Supplementary Note: Sequential changes to an antibody Fv against an Xre/MbcA/ParS-like antitoxin domain

The target is an antitoxin Xre/MbcA/ParS-like toxin-binding domain-containing protein from Pseudomonadota, and the sequence used may be one domain of it. Antitoxins of this kind neutralize a partner toxin.

Target sequence: MTSNEDITSLTALVQRMVDESGNPQGFDARAWLDHWLVSAVPALGGRRPLDVLKEPAGLDLLRGVLLNAQSGTFS

The site considered here is mostly helical. Val14, Met17, Val18, Ala31, Trp32, Trp36, Val38, Leu66 and Ala69 give it a greasy, partly aromatic character, while Asp34, His35, Asp51 and Gln70 add polar groups. Loops around Asn23 to Asp28 and Ser39 to Arg48 border it, the latter bringing the positive charge of Arg48.

The binder is an antibody Fv, a heavy and a light variable domain, numbered sequentially along each chain. In the starting design, the model does not place the binder on the target with confidence, so its contacts cannot be described.

Starting design: VH: QVQLVESGGGVVQPGRSLRLSCAASGFTVSNSVMHWVRQTPDRGLEWVAIIDPVFPSEFYADSVKGRFTISRDNYKNTLYLQMNSLRAEDTAVYFCAREYYSSNEQWGIYYWGQGTLVTVSS VL: DIQMTQSPSTLSASVGDRVTITCRASQSVYDLLAWYQQKPGKAPKLLIYKASNLQTGVPSRFSGSGSGTEFTLTISGLQPDDFVTYYCLQDDTLYTFGQGTKVEIK

Here is the predicted structure of the unmutated complex.
Amino acid sequence: MTSNEDITSLTALVQRMVDESGNPQGFDARAWLDHWLVSAVPALGGRRPLDVLKEPAGLDLLRGVLLNAQSGTFS
Amino acid sequence: QVQLVESGGGVVQPGRSLRLSCAASGFTVSNSVMHWVRQTPDRGLEWVAIIDPVFPSEFYADSVKGRFTISRDNYKNTLYLQMNSLRAEDTAVYFCAREYYSSNEQWGIYYWGQGTLVTVSS
Amino acid sequence: DIQMTQSPSTLSASVGDRVTITCRASQSVYDLLAWYQQKPGKAPKLLIYKASNLQTGVPSRFSGSGSGTEFTLTISGLQPDDFVTYYCLQDDTLYTFGQGTKVEIK
């Protein structure tokens, strides 16, 4: 079961990542996340993030995937 | 006003390389989900590649994987498609496109350029 | 790879007709399917997202339905500008367009 706290936490993370990488004008982090959560993600072995979020430590795994994307990809 | 202008198309021989550019204005490429989509009269639209502002990962259609590379230049606000080992079946009009998301649940590849023609022939 | 099969390839109709175009996915894509219109010499235009949601600015004669593996685009009361080509797109696992349906005037 996906909690509102988990969704809020992930939304804030996505928004911060876009804020830090450039001009966020016109970017809706919650809308981006809602689409990402239900899409098959290759970095998760083709699993949907929403299904991963239901697992123990799923939030930590998803946060790790997102945070790894931040760590030097914008050179 | 959001605008996408593709360039760099032309006639090339099979096995050669070509780089397409997509100059963007009215938005920041580095903060956008960007695509290349190609089209031929007989096969219609075919998705080619995506680059995402959240992830470092780029993704490709199987037909181009290992041969094409999508990239961007934040300083020039420009999206690129590097096309290596070109084949006759890569002949197409190539569109640059931007996904648009809003809090009103508008999802999809919404903004498109007018395309640039790539012809791969001997 | 998810395969998208669009039918018919060509459809003949008259102004005012109701027509239906179908897309079938090789596996479930849930409701993650979009419909595009393309006029000759122009870039595609988004009509429908998430199977049934009408994009802002698109006339209400366009509607979409379906989920899982089978989807339809319906145009009720064809207008002269509607005699163009339509594509479906799945965006569940990467992106796959259908082959397109050309709507021609009878």

Structures and binding changes alike are predictions of a computational model, not observations. Each trial is compared with the best design so far.

1. Two changes are made together: heavy phenylalanine 55 to glutamate, in the second heavy-chain loop, and light leucine 32 to isoleucine, in the first light-chain loop. Neither original residue has a contact that can be trusted. The pair is predicted to bind more weakly, and the starting design is kept. The new pose is no clearer. Glutamate puts a charge where an aromatic ring was, which may suit a greasy surface poorly, but the two effects cannot be separated.

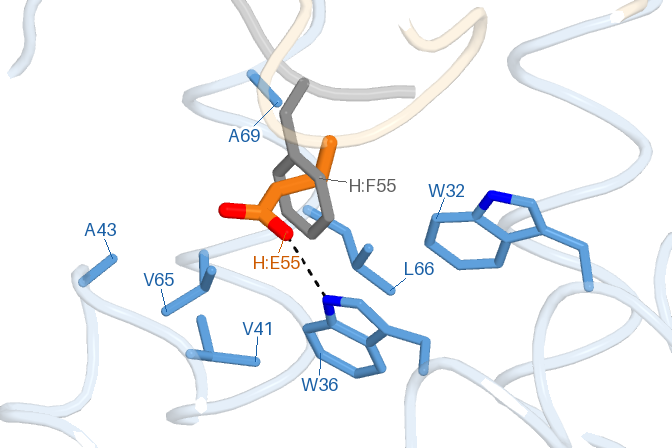
Heavy phenylalanine 55 (gray) changed to glutamate (orange), with target residues Trp32, Trp36, Val41, Ala43, Val65, Leu66 and Ala69 in blue. In every panel, a dashed line is a polar contact in that particular model; a bond that most other predictions lack is treated as absent in the text.

2. Light leucine 32 is changed to tyrosine, a larger side chain with a hydroxyl group. The leucine's surroundings are still unresolved. Predicted binding is reduced, and the starting design stands. Tyrosine's contacts are equally uncertain; its added bulk or polarity may be unwelcome, though no contact shows this.

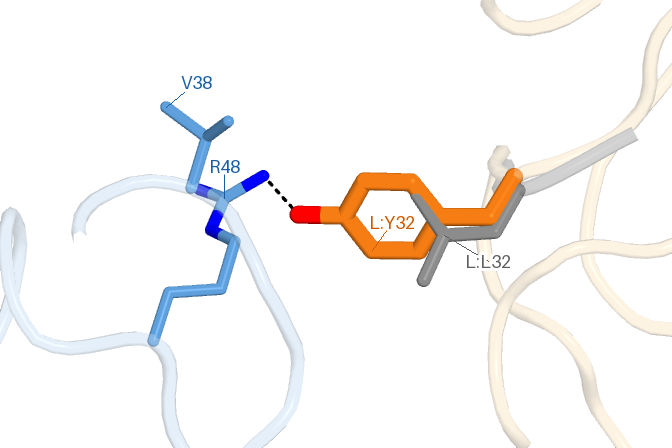
Light leucine 32 changed to tyrosine, with the old binder laid onto the new pose and target residues Val38 and Arg48 drawn.

3. Heavy aspartate 52, in the second heavy-chain loop, is changed to valine. What the aspartate touches is not yet known. The change is predicted to be harmful and is not carried forward. No reliable contact appears for Val52. The swap removes a negative charge and all hydrogen-bonding capacity from the side chain, which is a possible reason.

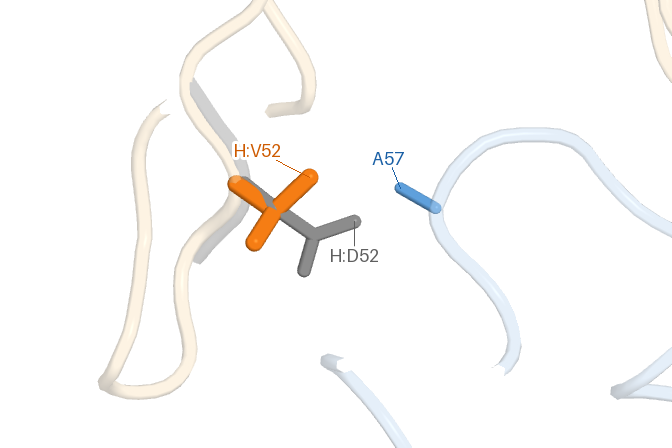
Heavy aspartate 52 changed to valine, with the old binder laid onto the new pose and target residue Ala57 drawn.

4. Heavy phenylalanine 55 to glutamate is combined with heavy phenylalanine 59 to leucine, both in the second heavy-chain loop. Neither phenylalanine has an established partner. This design is predicted to bind more weakly, so the best design so far is still the starting one. Both changes remove an aromatic ring, and one adds charge; with no dependable pose, their shares of the loss remain unknown.

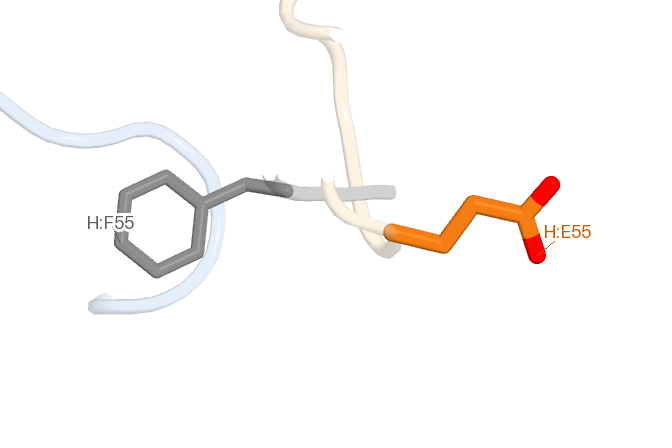
Heavy phenylalanine 55 changed to glutamate, with the old binder laid onto the new pose; no target residue is close enough to be drawn.

5. Heavy aspartate 52 is changed to leucine, a longer greasy side chain than valine. The aspartate's role remains unresolved. Predicted binding is reduced, and aspartate stays. Leu52 also lacks a trustworthy contact. As with valine, the loss of a charged, hydrogen-bonding group may be the cause.

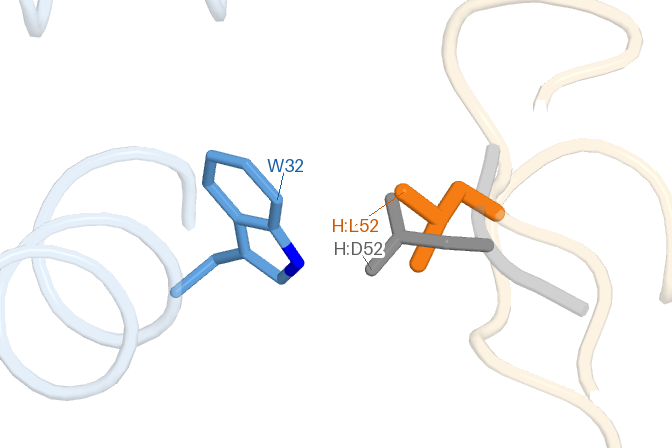
Heavy aspartate 52 changed to leucine, with target residue Trp32 drawn.

6. Heavy phenylalanine 55 to tyrosine is paired with heavy tyrosine 101 to leucine, the latter in the third heavy-chain loop. Neither original residue has a defined contact. Together they are predicted to bind more tightly, and the pair becomes the best design so far. Contacts can now be read: Tyr55 rests against the target's Ala69, and Leu101 lies against Ala31, Trp32 and His35. An aromatic ring and a compact greasy side chain plausibly suit these surfaces, but the trial does not show which change matters more.

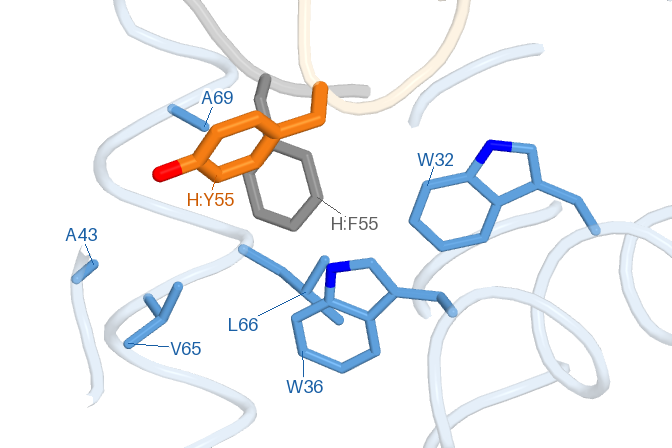
Heavy phenylalanine 55 changed to tyrosine, with target residues Trp32, Trp36, Ala43, Val65, Leu66 and Ala69 drawn.

7. Heavy valine 54 is changed to methionine. In the second heavy-chain loop, Val54 sits in a greasy patch of the target formed by Val14, Met17, Phe27 and Trp32. The change is predicted to be harmful, and valine is retained. Met54 touches the same four residues. Nearby, heavy Tyr55 gains a hydrogen bond to Trp36, while heavy Trp107 loses one to His35. The contacts at position 54 do not explain the result.

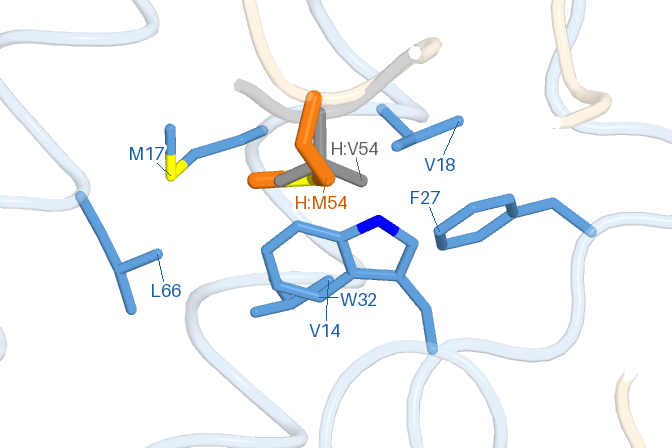
Heavy valine 54 changed to methionine, with target residues Val14, Met17, Val18, Phe27, Trp32 and Leu66 drawn.

8. Heavy aspartate 52 to methionine is combined with light leucine 32 to phenylalanine. Asp52 both hydrogen-bonds to and lies against the target's Trp32, while light Leu32 covers Val38. Predicted binding is greatly reduced, and neither change is carried forward. Confident placement is lost along with both sets of contacts. Methionine's side chain cannot replace the charged group's hydrogen bond to Trp32, a likely contributor, but the share due to phenylalanine is unknown.

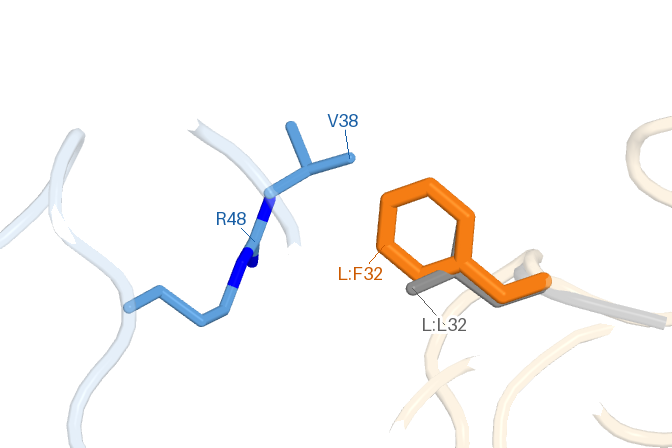
Light leucine 32 changed to phenylalanine, with the variant laid onto the earlier design's pose and target residues Val38 and Arg48 drawn.

9. Heavy tryptophan 107 is changed to isoleucine. From the third heavy-chain loop, Trp107 spreads over the target's Asp34, His35 and Val38 and hydrogen-bonds to His35. The change is predicted to be severely harmful, and tryptophan remains. No dependable contact survives at the position. Isoleucine is smaller, has no aromatic ring and cannot form a side-chain hydrogen bond, so it probably cannot fill the same role.

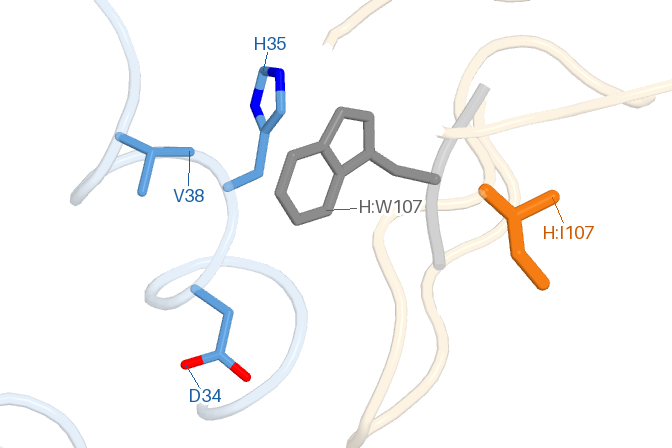
Heavy tryptophan 107 changed to isoleucine, with target residues Asp34, His35 and Val38 drawn.

10. Light aspartate 91, in the third light-chain loop, is changed to asparagine. Asp91 makes only slight contact with the target's His35. The variant is predicted to bind more weakly and is set aside. Asn91 gains a hydrogen bond from its backbone to His35, and heavy Phe59 now meets Pro42, but heavy Trp107 loses its hydrogen bond to His35. Removing a negative charge near histidine may matter; the contacts alone do not settle it.

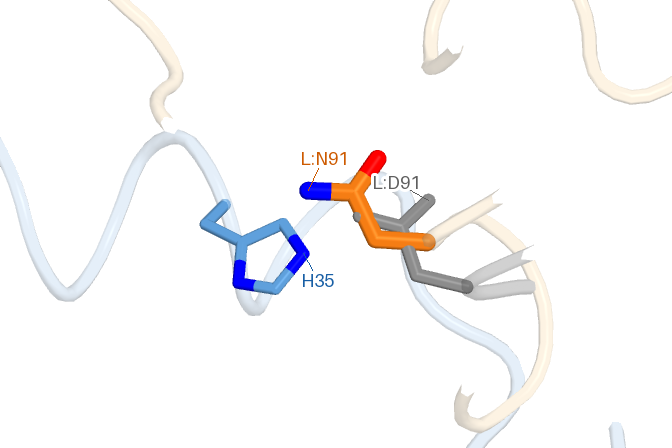
Light aspartate 91 changed to asparagine, with target residue His35 drawn.

11. Heavy proline 56 to glycine, in the second heavy-chain loop, is joined by light aspartate 92 to asparagine, in the third light-chain loop. Pro56 lies against the target's Ala69; Asp92 shares a backbone-to-backbone hydrogen bond with Ala40. Predicted binding falls sharply, and both original residues stay. Neither contact persists with confidence. Glycine has no side chain to cover Ala69, a possible cause, but this pairing cannot apportion the loss.

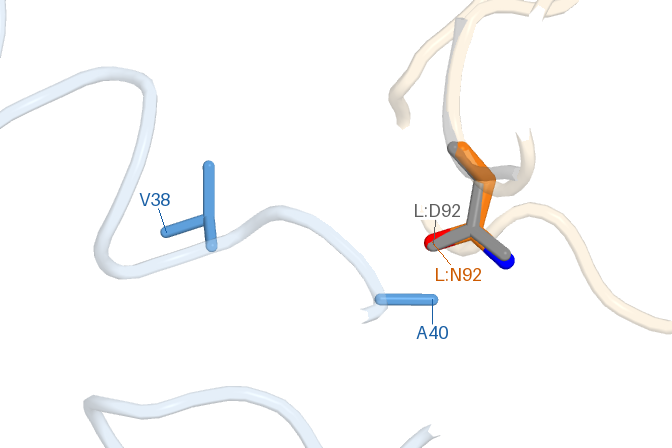
Light aspartate 92 changed to asparagine, with the variant laid onto the earlier design's pose and target residues Val38 and Ala40 drawn.

12. Heavy asparagine 31, in the first heavy-chain loop, is changed to tryptophan. The Asn31 side chain hydrogen-bonds to the backbone of the target's Asn23 and Gln25 and also touches Phe27. The change is predicted to be harmful, so asparagine is kept. Trp31 reaches Val18 and Pro24 but retains only the bond to Asn23, and heavy Val54 loses contact with Met17. The small polar amide probably suits this exposed backbone better than a bulky ring.

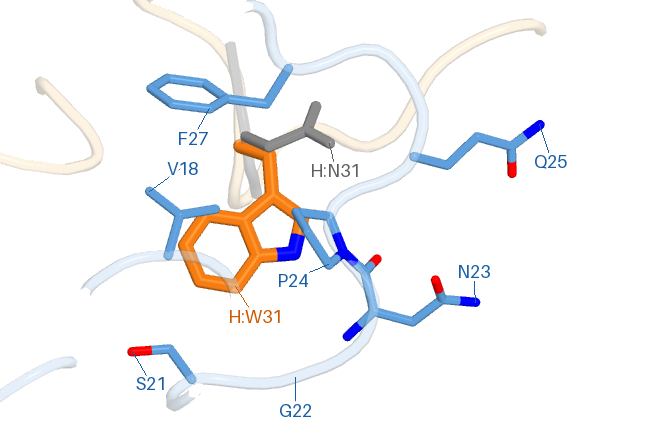
Heavy asparagine 31 changed to tryptophan, with target residues Val18, Ser21, Gly22, Asn23, Pro24, Gln25 and Phe27 drawn.

13. Light aspartate 92 is changed to tyrosine. The aspartate's one clear contact is the backbone-to-backbone hydrogen bond with Ala40. Predicted binding is improved, and Tyr92 joins the best design so far. The backbone bond remains, while the new side chain covers Val38, Ser39, Ala40 and Arg48. Heavy Pro53 also meets Phe27, light Leu32 reaches Ser39, and the Asp91 backbone bonds to His35, though Trp107 loses its hydrogen bond there. The larger aromatic surface is the likely benefit.

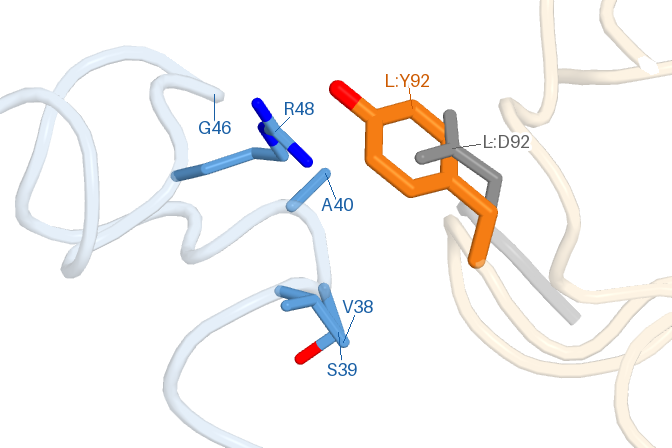
Light aspartate 92 changed to tyrosine, with target residues Val38, Ser39, Ala40, Gly46 and Arg48 drawn.

14. Heavy proline 56 to glycine is tried alone. In the current best design, Pro56 lies against the target's Ala69 and Gln70. The change is predicted to be severely harmful, and proline stays. The pose is no longer confident, and no contact can be assigned to Gly56. Here the effect is isolated: this single change is enough for a large predicted loss, probably because glycine offers no side chain to the surface.

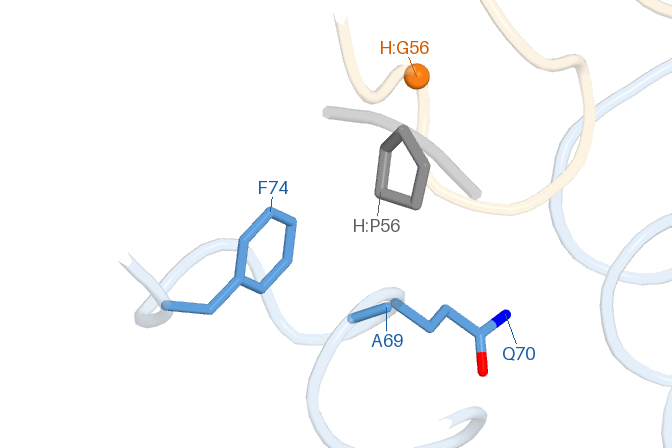
Heavy proline 56 changed to glycine, with the variant laid onto the earlier design's pose and target residues Ala69, Gln70 and Phe74 drawn.

15. Heavy proline 56 is changed to arginine, a long, positively charged side chain. The proline it replaces covers Ala69 and Gln70. The variant is predicted to bind more tightly and becomes the best design so far. Arg56 still touches Gln70 and forms a backbone-to-backbone hydrogen bond with Ala69. Heavy Tyr55 now also meets Trp36, although Val54 gives up Val14 and Met17. A long polar side chain beside polar Gln70 is a plausible gain.

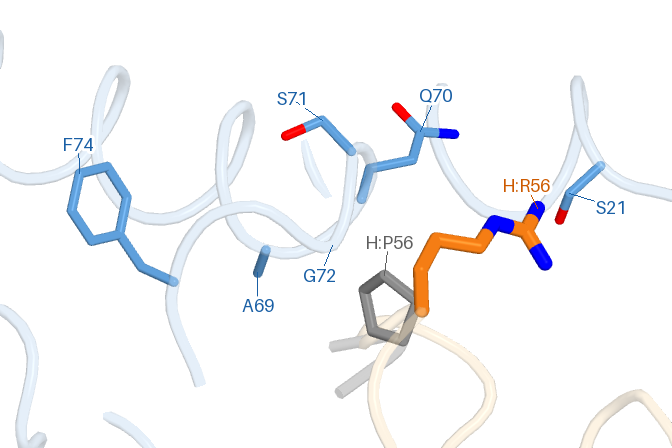
Heavy proline 56 changed to arginine, with target residues Ser21, Ala69, Gln70, Ser71, Gly72 and Phe74 drawn.

The overall best is this last design, which carries heavy Tyr55, Leu101 and Arg56 and light Tyr92. It is predicted to bind far more tightly than the starting design, and its modelled interface is moderately confident.

Final design: VH: QVQLVESGGGVVQPGRSLRLSCAASGFTVSNSVMHWVRQTPDRGLEWVAIIDPVYRSEFYADSVKGRFTISRDNYKNTLYLQMNSLRAEDTAVYFCAREYLSSNEQWGIYYWGQGTLVTVSS VL: DIQMTQSPSTLSASVGDRVTITCRASQSVYDLLAWYQQKPGKAPKLLIYKASNLQTGVPSRFSGSGSGTEFTLTISGLQPDDFVTYYCLQDYTLYTFGQGTKVEIK

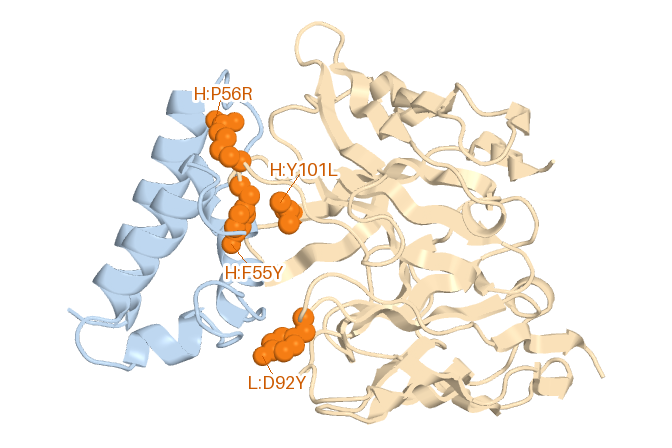
The whole final complex, with the target in pale blue, the binder in pale orange and the side chains that differ from the start as orange spheres.

For this target, the predictions favor a heavy chain centered on Trp32. Asp52 should keep its hydrogen-bonding acid: valine and leucine each fare worse alone, and methionine fares much worse in a pair. Val54 is preferred to methionine. An aromatic residue is favored at 55, where tyrosine reaches Trp32, Trp36 and Ala69; glutamate appears only in losing pairs, and tyrosine's gain is shared with Leu101. At 107, a broad tryptophan suits Asp34, His35 and Val38 far better than isoleucine.

At the edges, a small polar asparagine at heavy 31 suits the backbone of Asn23 and Gln25. Heavy 56 needs a side chain: arginine is favored over proline, and glycine is to be avoided. On the light chain, Leu32 is preferred to tyrosine, while isoleucine and phenylalanine were tested only in pairs. Asp91 is preferred to asparagine, and a large aromatic tyrosine at 92 suits the surface from Val38 to Arg48. One concern remains untested: heavy Glu105 lies close to the target's Asp34, and like charges repel, so further negative charge there is best avoided.